Swapping side chains in a minibinder against a Naasia N-acetyltransferase

This site on an N-acetyltransferase from Naasia posed a problem of mixed chemistry. Valine, leucine, isoleucine and proline side chains lay alongside acids and arginines, so a binder had to cover greasy surface without leaving charged groups cut off from both water and partners. The structures and outcomes described here were all predicted by a model, and none came from an experiment.

Target sequence: MTDTTAHDTTAHDSTSNAAAGVPADSTVRFDADTNRYIIELGGAYAGFSQVVLRNDQVVFIHTVIDEKFEGHGLGSRLIKAALEDVRDKGKRIVAVCPFVTAYLTKHPEWASLRDRPTSELLSSLVG

Starting binder sequence: QSKEELKEEIEYVKEFHKASKKILKKYSLQPENEKEAKLDAKQYKKDIKSIDKQFEKEIKELKEKIKKQ

Structure prediction before any mutation:
């Protein structure tokens, strides 16, 4: 009546590799089903930027960062990554939401890709 | 910039201000669940304040330019 085996020791814990080429603990992806750029921190859903697609324009209408993830610069990372994706797709930027408007004011390198929303565009989004 | 062009800009800024608040309301209140509804509502209030502040600043600057014509 002896328990001679004290432990079942596994050689490795189950760790997933960090995605190469992203900031250490945040990732941004585009979800075509919802038309959202989504930011995750440590794998947790941390926020999004909602867009509407119009011809060659990506219209940013609403940006949300979960309050518990504030203070990590996630909003700026989200918008930077989203604008880079817009540029890589050969599209133009239209800012309606105030977060993206403020970002573009602070980052004039994007000015050549920015379009002012027309009255026609605004009416179509309202209606 | 002529005074007429500045007045037209004021009218555009008013139109954008009204439209952007309607667009924000339309899209920010379609949550997937109750947790998102509370998060969106809090962000919505912050965004309305930001839109109003930007509007007030832009209108003030345009009216000052008109006075200097």
């Amino acid at each position: 009546m002896t328990d001679t085996t004290a432990h079942d020791t596994t050689a490795h814990d189950s760790t997933s590799n960090a995605a190469a080429g992203v900031p250490a603990d945040s990732t941004v992806r585009f979800d075509a089903d919802t038309n959202r750029y989504i930011i995750e921190l440590g794998g947790a859903y941390a926020g999004f930027s909602q867009v509407v697609l119009r011809n060659d324009q990506v219209v940013f209408i609403h940006t949300v960062i979960d309050e518990k993830f504030e203070g990590h610069g996630l909003g700026s990372r989200l918008i930077k990554a989203a604008l880079e994706d817009v540029r890589d797709k050969g599209k133009r930027i239209v800012a309606v939401c105030p977060f993206v408007t403020a970002y573009l004011t602070k980052h004039p390198e994007w000015a050549s890709l920015r379009d002012r929303p027309t009255s026609e565009l605004l009416s179509s989004l309202v209606g | 910039q002529s005074k007429e062009e500045l007045k037209e800009e004021i009218e555009y800024v008013k139109e954008f201000h009204k439209a952007s608040k309607k667009i924000l309301k339309k899209y920010s209140l379609q949550p997937e669940n109750e947790k998102e509804a509370k998060l969106d509502a809090k962000q919505y209030k912050k965004d309305i304040k930001s839109i109003d502040k930007q509007f007030e600043k832009e209108i003030k600057e345009l009216k000052e330019k008109i006075k200097k014509q």

The 69-residue binder met the target with two helices. Helix 1 lay mostly against nonpolar residues, while helix 2 ran past an acidic stretch and the target's Pro98. Each mutant was made from the best design so far, the incumbent, and compared with it.

The first mutant carried p.Phe16Leu/p.Tyr27Phe in helix 1, and its predicted hold on the target was far looser. Leu16 still met the target's Val96, Pro117 and Leu122, though with a smaller side chain. Phe27 kept the tyrosine's contact with target Val52 but lost Ile61, and packing against target Ser119, Asp66 and Pro98 also thinned. The binder may have seated less well overall, but neither swap could be blamed alone.

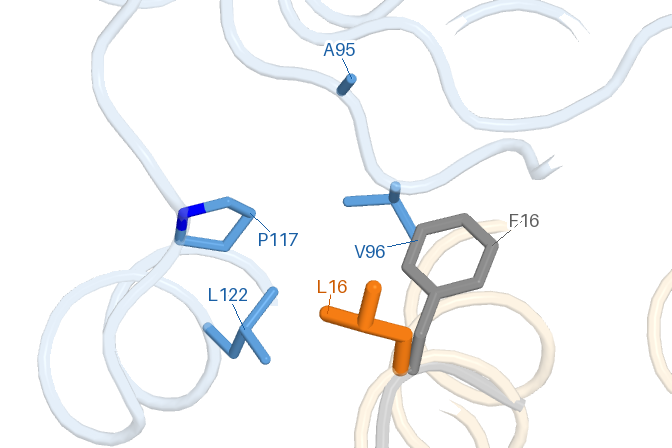
The p.Phe16Leu swap with the old binder laid onto the new pose, showing the old side chain in gray, the new in orange, and target Ala95, Val96, Pro117 and Leu122 in blue. In every panel, a dashed line is a polar contact in that particular model; a bond that most other predictions lack is treated as absent in the text.

The binder bearing p.Leu39Ser, in helix 2, was predicted to perform like the incumbent. Leucine had rested against the target's Asp66, whereas the short serine only grazed Asp66 and Val64. Elsewhere, binder Ser28 gained a hydrogen bond to target His62. A greasy side chain lying against an acid had probably contributed little.

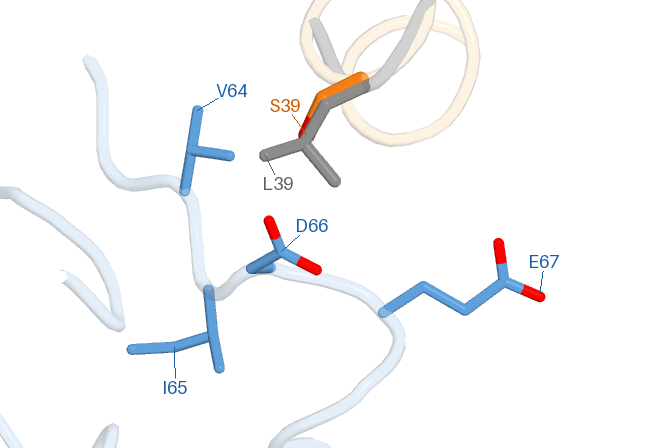
The p.Leu39Ser swap beside target Val64, Ile65, Asp66 and Glu67.

Following p.Leu39Gln, the binder was expected to bind about as strongly as before. Glutamine was long enough to keep leucine's contact with target Asp66, and the bond from binder Ser28 to target His62 appeared again. The position seemed tolerant of both size and polarity.

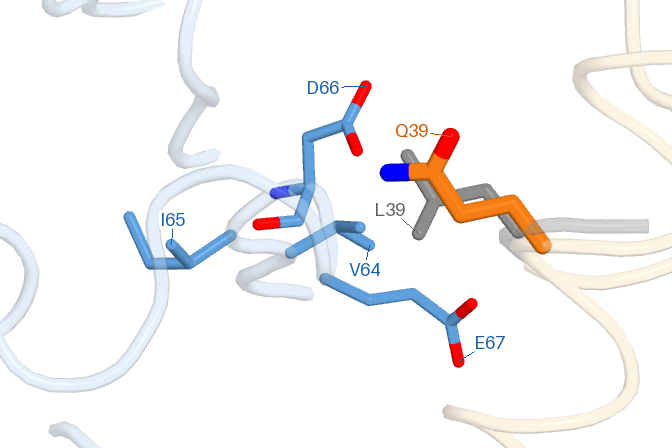
The p.Leu39Gln swap beside target Val64, Ile65, Asp66 and Glu67.

With p.Lys35His, in helix 2, the modelled hold was neither tighter nor looser. Lysine and histidine each merely brushed the target's Asp66, so there was apparently little interaction to lose. The starting design remained the incumbent.

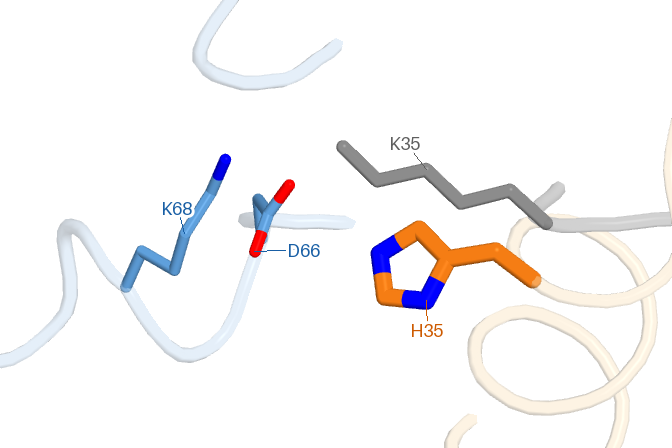
The p.Lys35His swap near target Asp66 and Lys68.

The mutant bearing p.Lys42Asn, further along helix 2, matched the incumbent in the predictions. Lysine had lain against target Glu67 and formed a salt bridge with it, and asparagine offered a hydrogen bond instead. Salt bridges open to water often yield little net energy, which may explain why this one was dispensable.

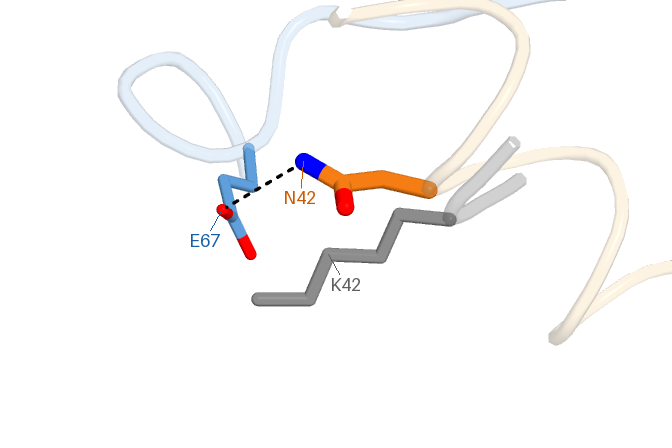
The p.Lys42Asn swap opposite target Glu67.

After p.Leu24Ile, in helix 1, the binder was predicted to bind more strongly. Leucine had leaned on the target's His62, whereas isoleucine settled against Val96. Target His62 now formed hydrogen bonds with binder Ser28 and Asp47. Isoleucine branches closer to the backbone, and that shape plausibly suited the valine while leaving the histidine room for polar partners. The Ser28 bond had appeared earlier without benefit, so it was unlikely to be the whole explanation. This mutant became the incumbent.

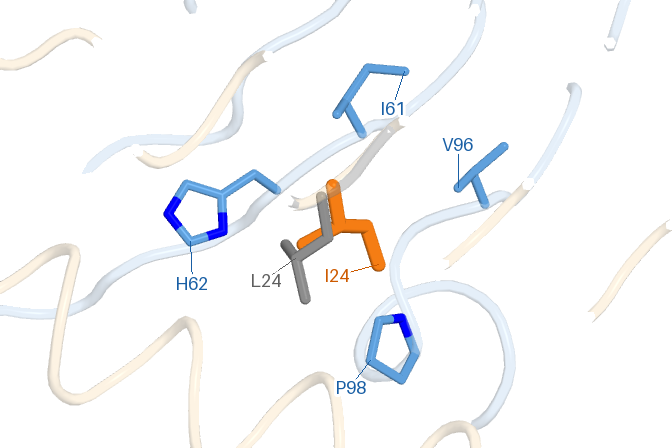
The p.Leu24Ile swap among target Ile61, His62, Val96 and Pro98.

The next swap was p.Glu32Ile, in the loop between the helices, and the computed hold was tighter. Glutamate had made no lasting contact, but isoleucine lay against the target's Thr34 and Arg36, both of which offer some nonpolar surface. Binder Glu36 also gained a hydrogen bond to target Tyr45, while binder Lys46 lost its salt bridge to target Glu70. The wider footprint presumably outweighed that loss, and Ile32 was carried forward with Ile24.

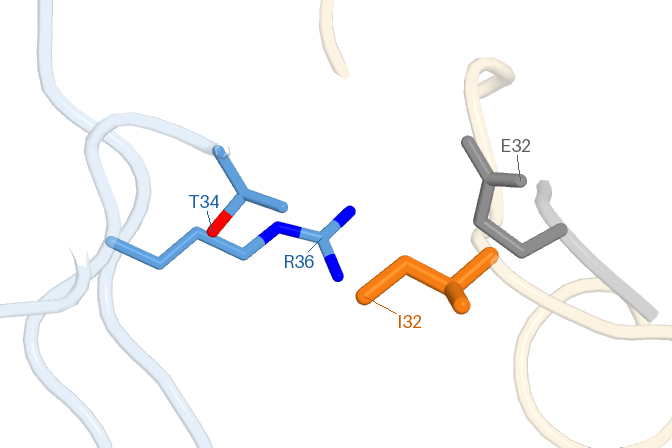
The p.Glu32Ile swap beside target Thr34 and Arg36.

The binder bearing p.Gln54Asn, in helix 2, was predicted to underperform the incumbent. In the incumbent, glutamine touched the target's Pro98 and Thr101 and hydrogen-bonded to the Pro98 backbone. Asparagine carries the same amide on a chain one carbon shorter, and apparently could not reach. The return of the bridge from binder Lys46 to target Glu70 did not compensate, and Gln54 stayed.

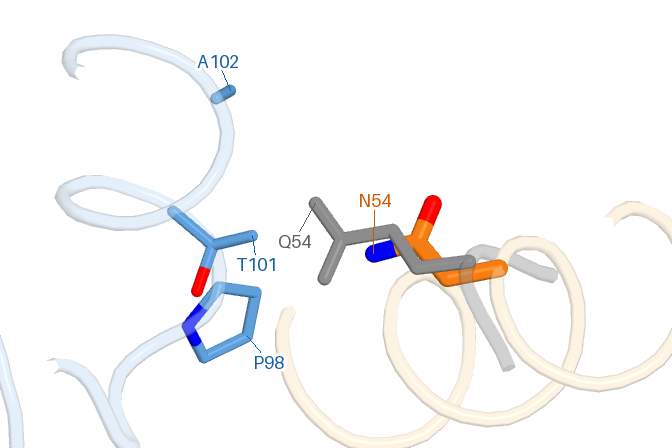
The p.Gln54Asn swap near target Pro98, Thr101 and Ala102.

Following p.Ala19Leu, in helix 1, the binder was expected to bind more weakly. Alanine had sat against target Leu122, and leucine reached Val126 as well. Binder Ile23 and Lys46 also gained contacts, but binder Glu15 lost its packing against target Ser119, Ser28 drew away from target His62, and Gln54 lost its bond to the target's Pro98 backbone. In this particular design, the added bulk may have shifted the binder at the expense of contacts elsewhere. Ala19 was kept.

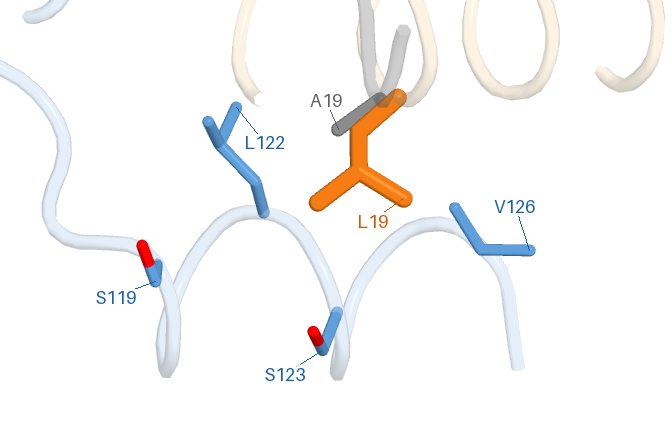
The p.Ala19Leu swap facing target Ser119, Leu122, Ser123 and Val126.

With p.Asp40Asn/p.Glu58Asp, both in helix 2, the predicted hold tightened. Asp40 had skimmed the target's Arg36, Phe48, His62 and Val64, and Asn40 skimmed the same set except Arg36. Position 58 had no persistent contact before or after. Binder Lys46 regained its bridge to target Glu70, while binder Ser28, Ile32 and Glu36 lost contacts with target His62, Arg36 and Tyr45, respectively. Removing a charge near nonpolar surface may have helped, but the contacts did not explain the gain, and neither swap was tested alone. Both passed into the new incumbent.

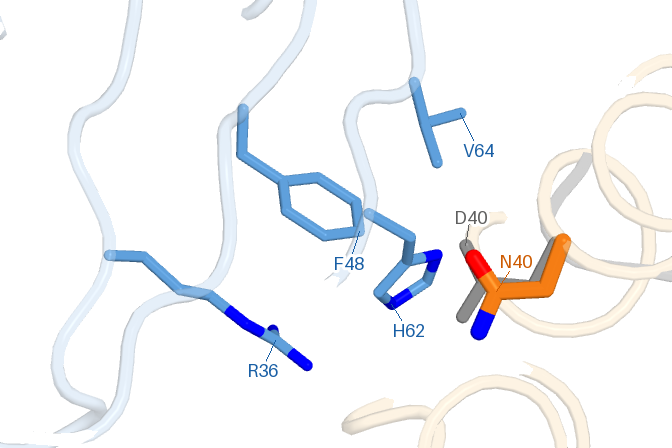
The p.Asp40Asn swap near target Arg36, Phe48, His62 and Val64.

The mutant carrying p.Ser20Ala, in helix 1, performed like the incumbent in the model. Serine and alanine both sat at the very edge of contact with target Val96, suggesting that the hydroxyl neither helped nor hindered much. Ser20 remained.

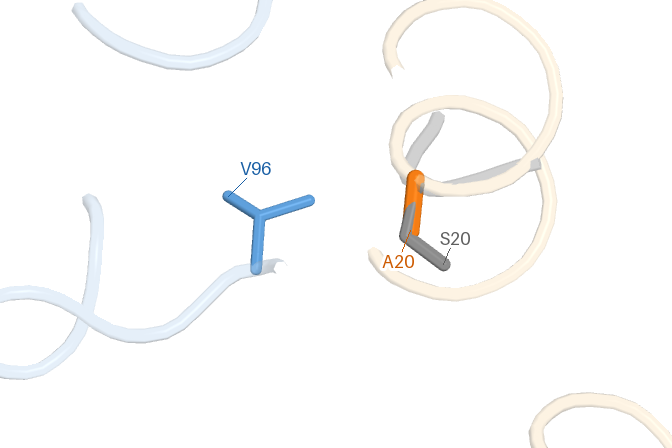
The p.Ser20Ala swap next to target Val96.

After p.Lys42Arg, predicted binding was about as strong as before. Lysine had paired with target Glu67, while arginine lay against Glu67 and bridged to both it and Glu70. Binder Lys35 also came near the like-charged target Lys68. Extra charge pairing here seemed to buy little, and the swap was not kept.

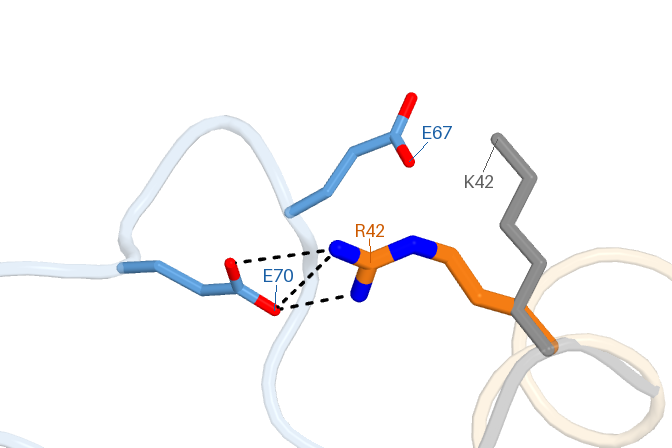
The p.Lys42Arg swap opposite target Glu67 and Glu70.

The swap p.Ile23Phe, in helix 1, left the modelled hold far looser. Isoleucine had nestled among the target's Ile61, Val96, Leu122, Leu125 and Val126. Phenylalanine kept Ile61 and Leu125 and reached Val52, but gave up the rest. Binder Lys26 also lost its hydrogen bond to the target's Leu125 backbone, and binder Lys46 its bridge to target Glu70. Both residues are hydrophobic, so the likely trouble was shape, with a broad, flat ring fitting poorly where a compact branched chain had sat. The incumbent stood.

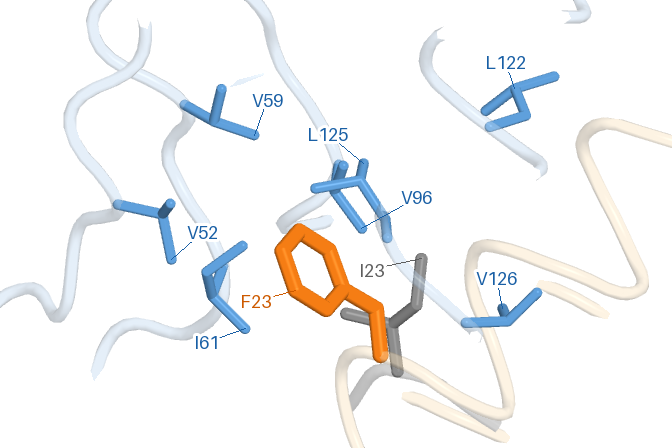
The p.Ile23Phe swap among target Val52, Ile61, Val96, Leu122, Leu125 and Val126.

The binder bearing p.Lys42Glu was predicted to perform on a par with the incumbent. A salt bridge to target Glu67 gave way to an acid facing an acid, while binder Ile32 and Lys35 picked up contacts with target Thr34 and Tyr45, respectively. Those may have offset some repulsion. However, since neutral, positive and negative side chains all fared alike, the simpler inference was that position 42 mattered little.

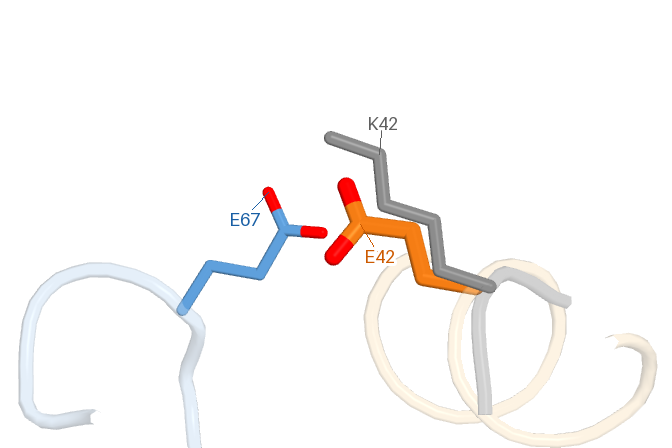
The p.Lys42Glu swap opposite target Glu67.

Following p.Ala19Leu/p.Tyr27Phe, the binder was expected to bind about as strongly as before. Leu19 again added target Val126 to its contact with Leu122, and binder Glu15 again lost its packing against target Ser119. Phe27 retained the tyrosine's contacts with target Gln50, Val52 and Ile61, suggesting that the ring mattered more than the hydroxyl. Leu19 alone had set back an earlier incumbent, so either Phe27 or the intervening swaps may have absorbed its cost. The result also cast suspicion on Leu16 in the first mutant, without proving it responsible. Neither swap was adopted.

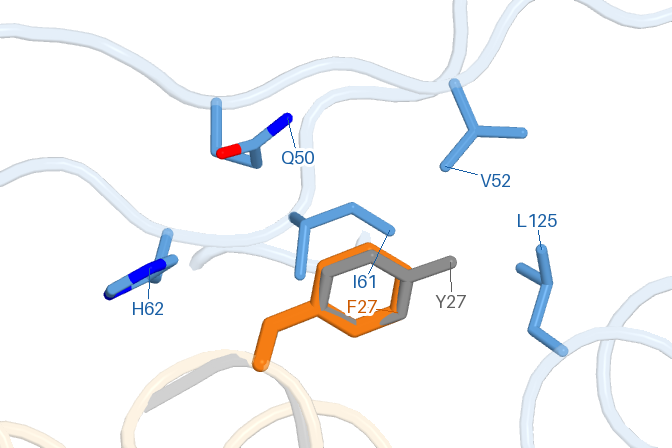
The p.Tyr27Phe swap near target Gln50, Val52, Ile61, His62 and Leu125.

With p.Lys26Leu, in helix 1, the computed hold was essentially unchanged. Lysine had donated a hydrogen bond to the backbone of target Leu125, whereas leucine only brushed Leu125 and Val126. Water could probably replace that bond at little cost, and the incumbent was retained.

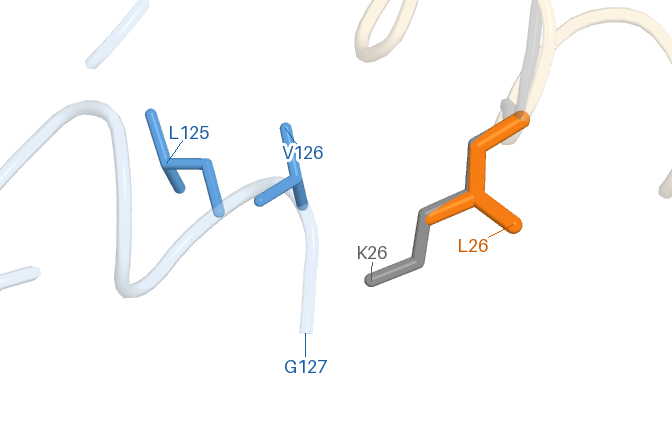
The p.Lys26Leu swap beside target Leu125, Val126 and Gly127.

The best design overall carried p.Leu24Ile/p.Glu32Ile/p.Asp40Asn/p.Glu58Asp. It was predicted to be far better than the starting binder, and its interface was modelled with confidence.

Final binder sequence: QSKEELKEEIEYVKEFHKASKKIIKKYSLQPINEKEAKLNAKQYKKDIKSIDKQFEKDIKELKEKIKKQ

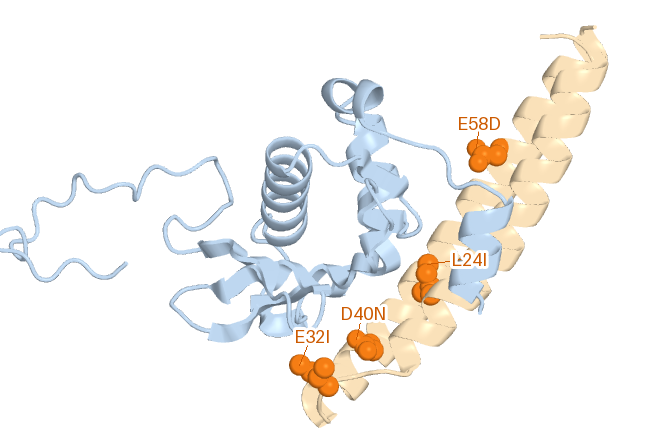
The whole final complex, with the target in pale blue, the binder in pale orange and the side chains that differ from the start as orange spheres.

The predictions favored a closely fitted nonpolar face on helix 1. On the binder, that meant Phe16 against target Val96, Pro117 and Leu122, isoleucine at 23 in the hydrophobic cluster, isoleucine at 24 against target Val96, and an aromatic ring at 27 against target Val52 and Ile61. Alanine was the safer choice at 19.

Beyond that helix, they favored isoleucine over glutamate at binder position 32 and glutamine over asparagine at 54, although neither position kept a steady contact in the final model. Asn40 and Asp58 were supported only as a pair. Binder positions 20, 26, 35, 39 and 42 tolerated every swap tried, and adjusting charge opposite the target's acidic stretch brought no predicted gain. The changes to avoid were a bulky ring at 23, a shorter side chain at 54 and, less certainly, loss of the ring at 16.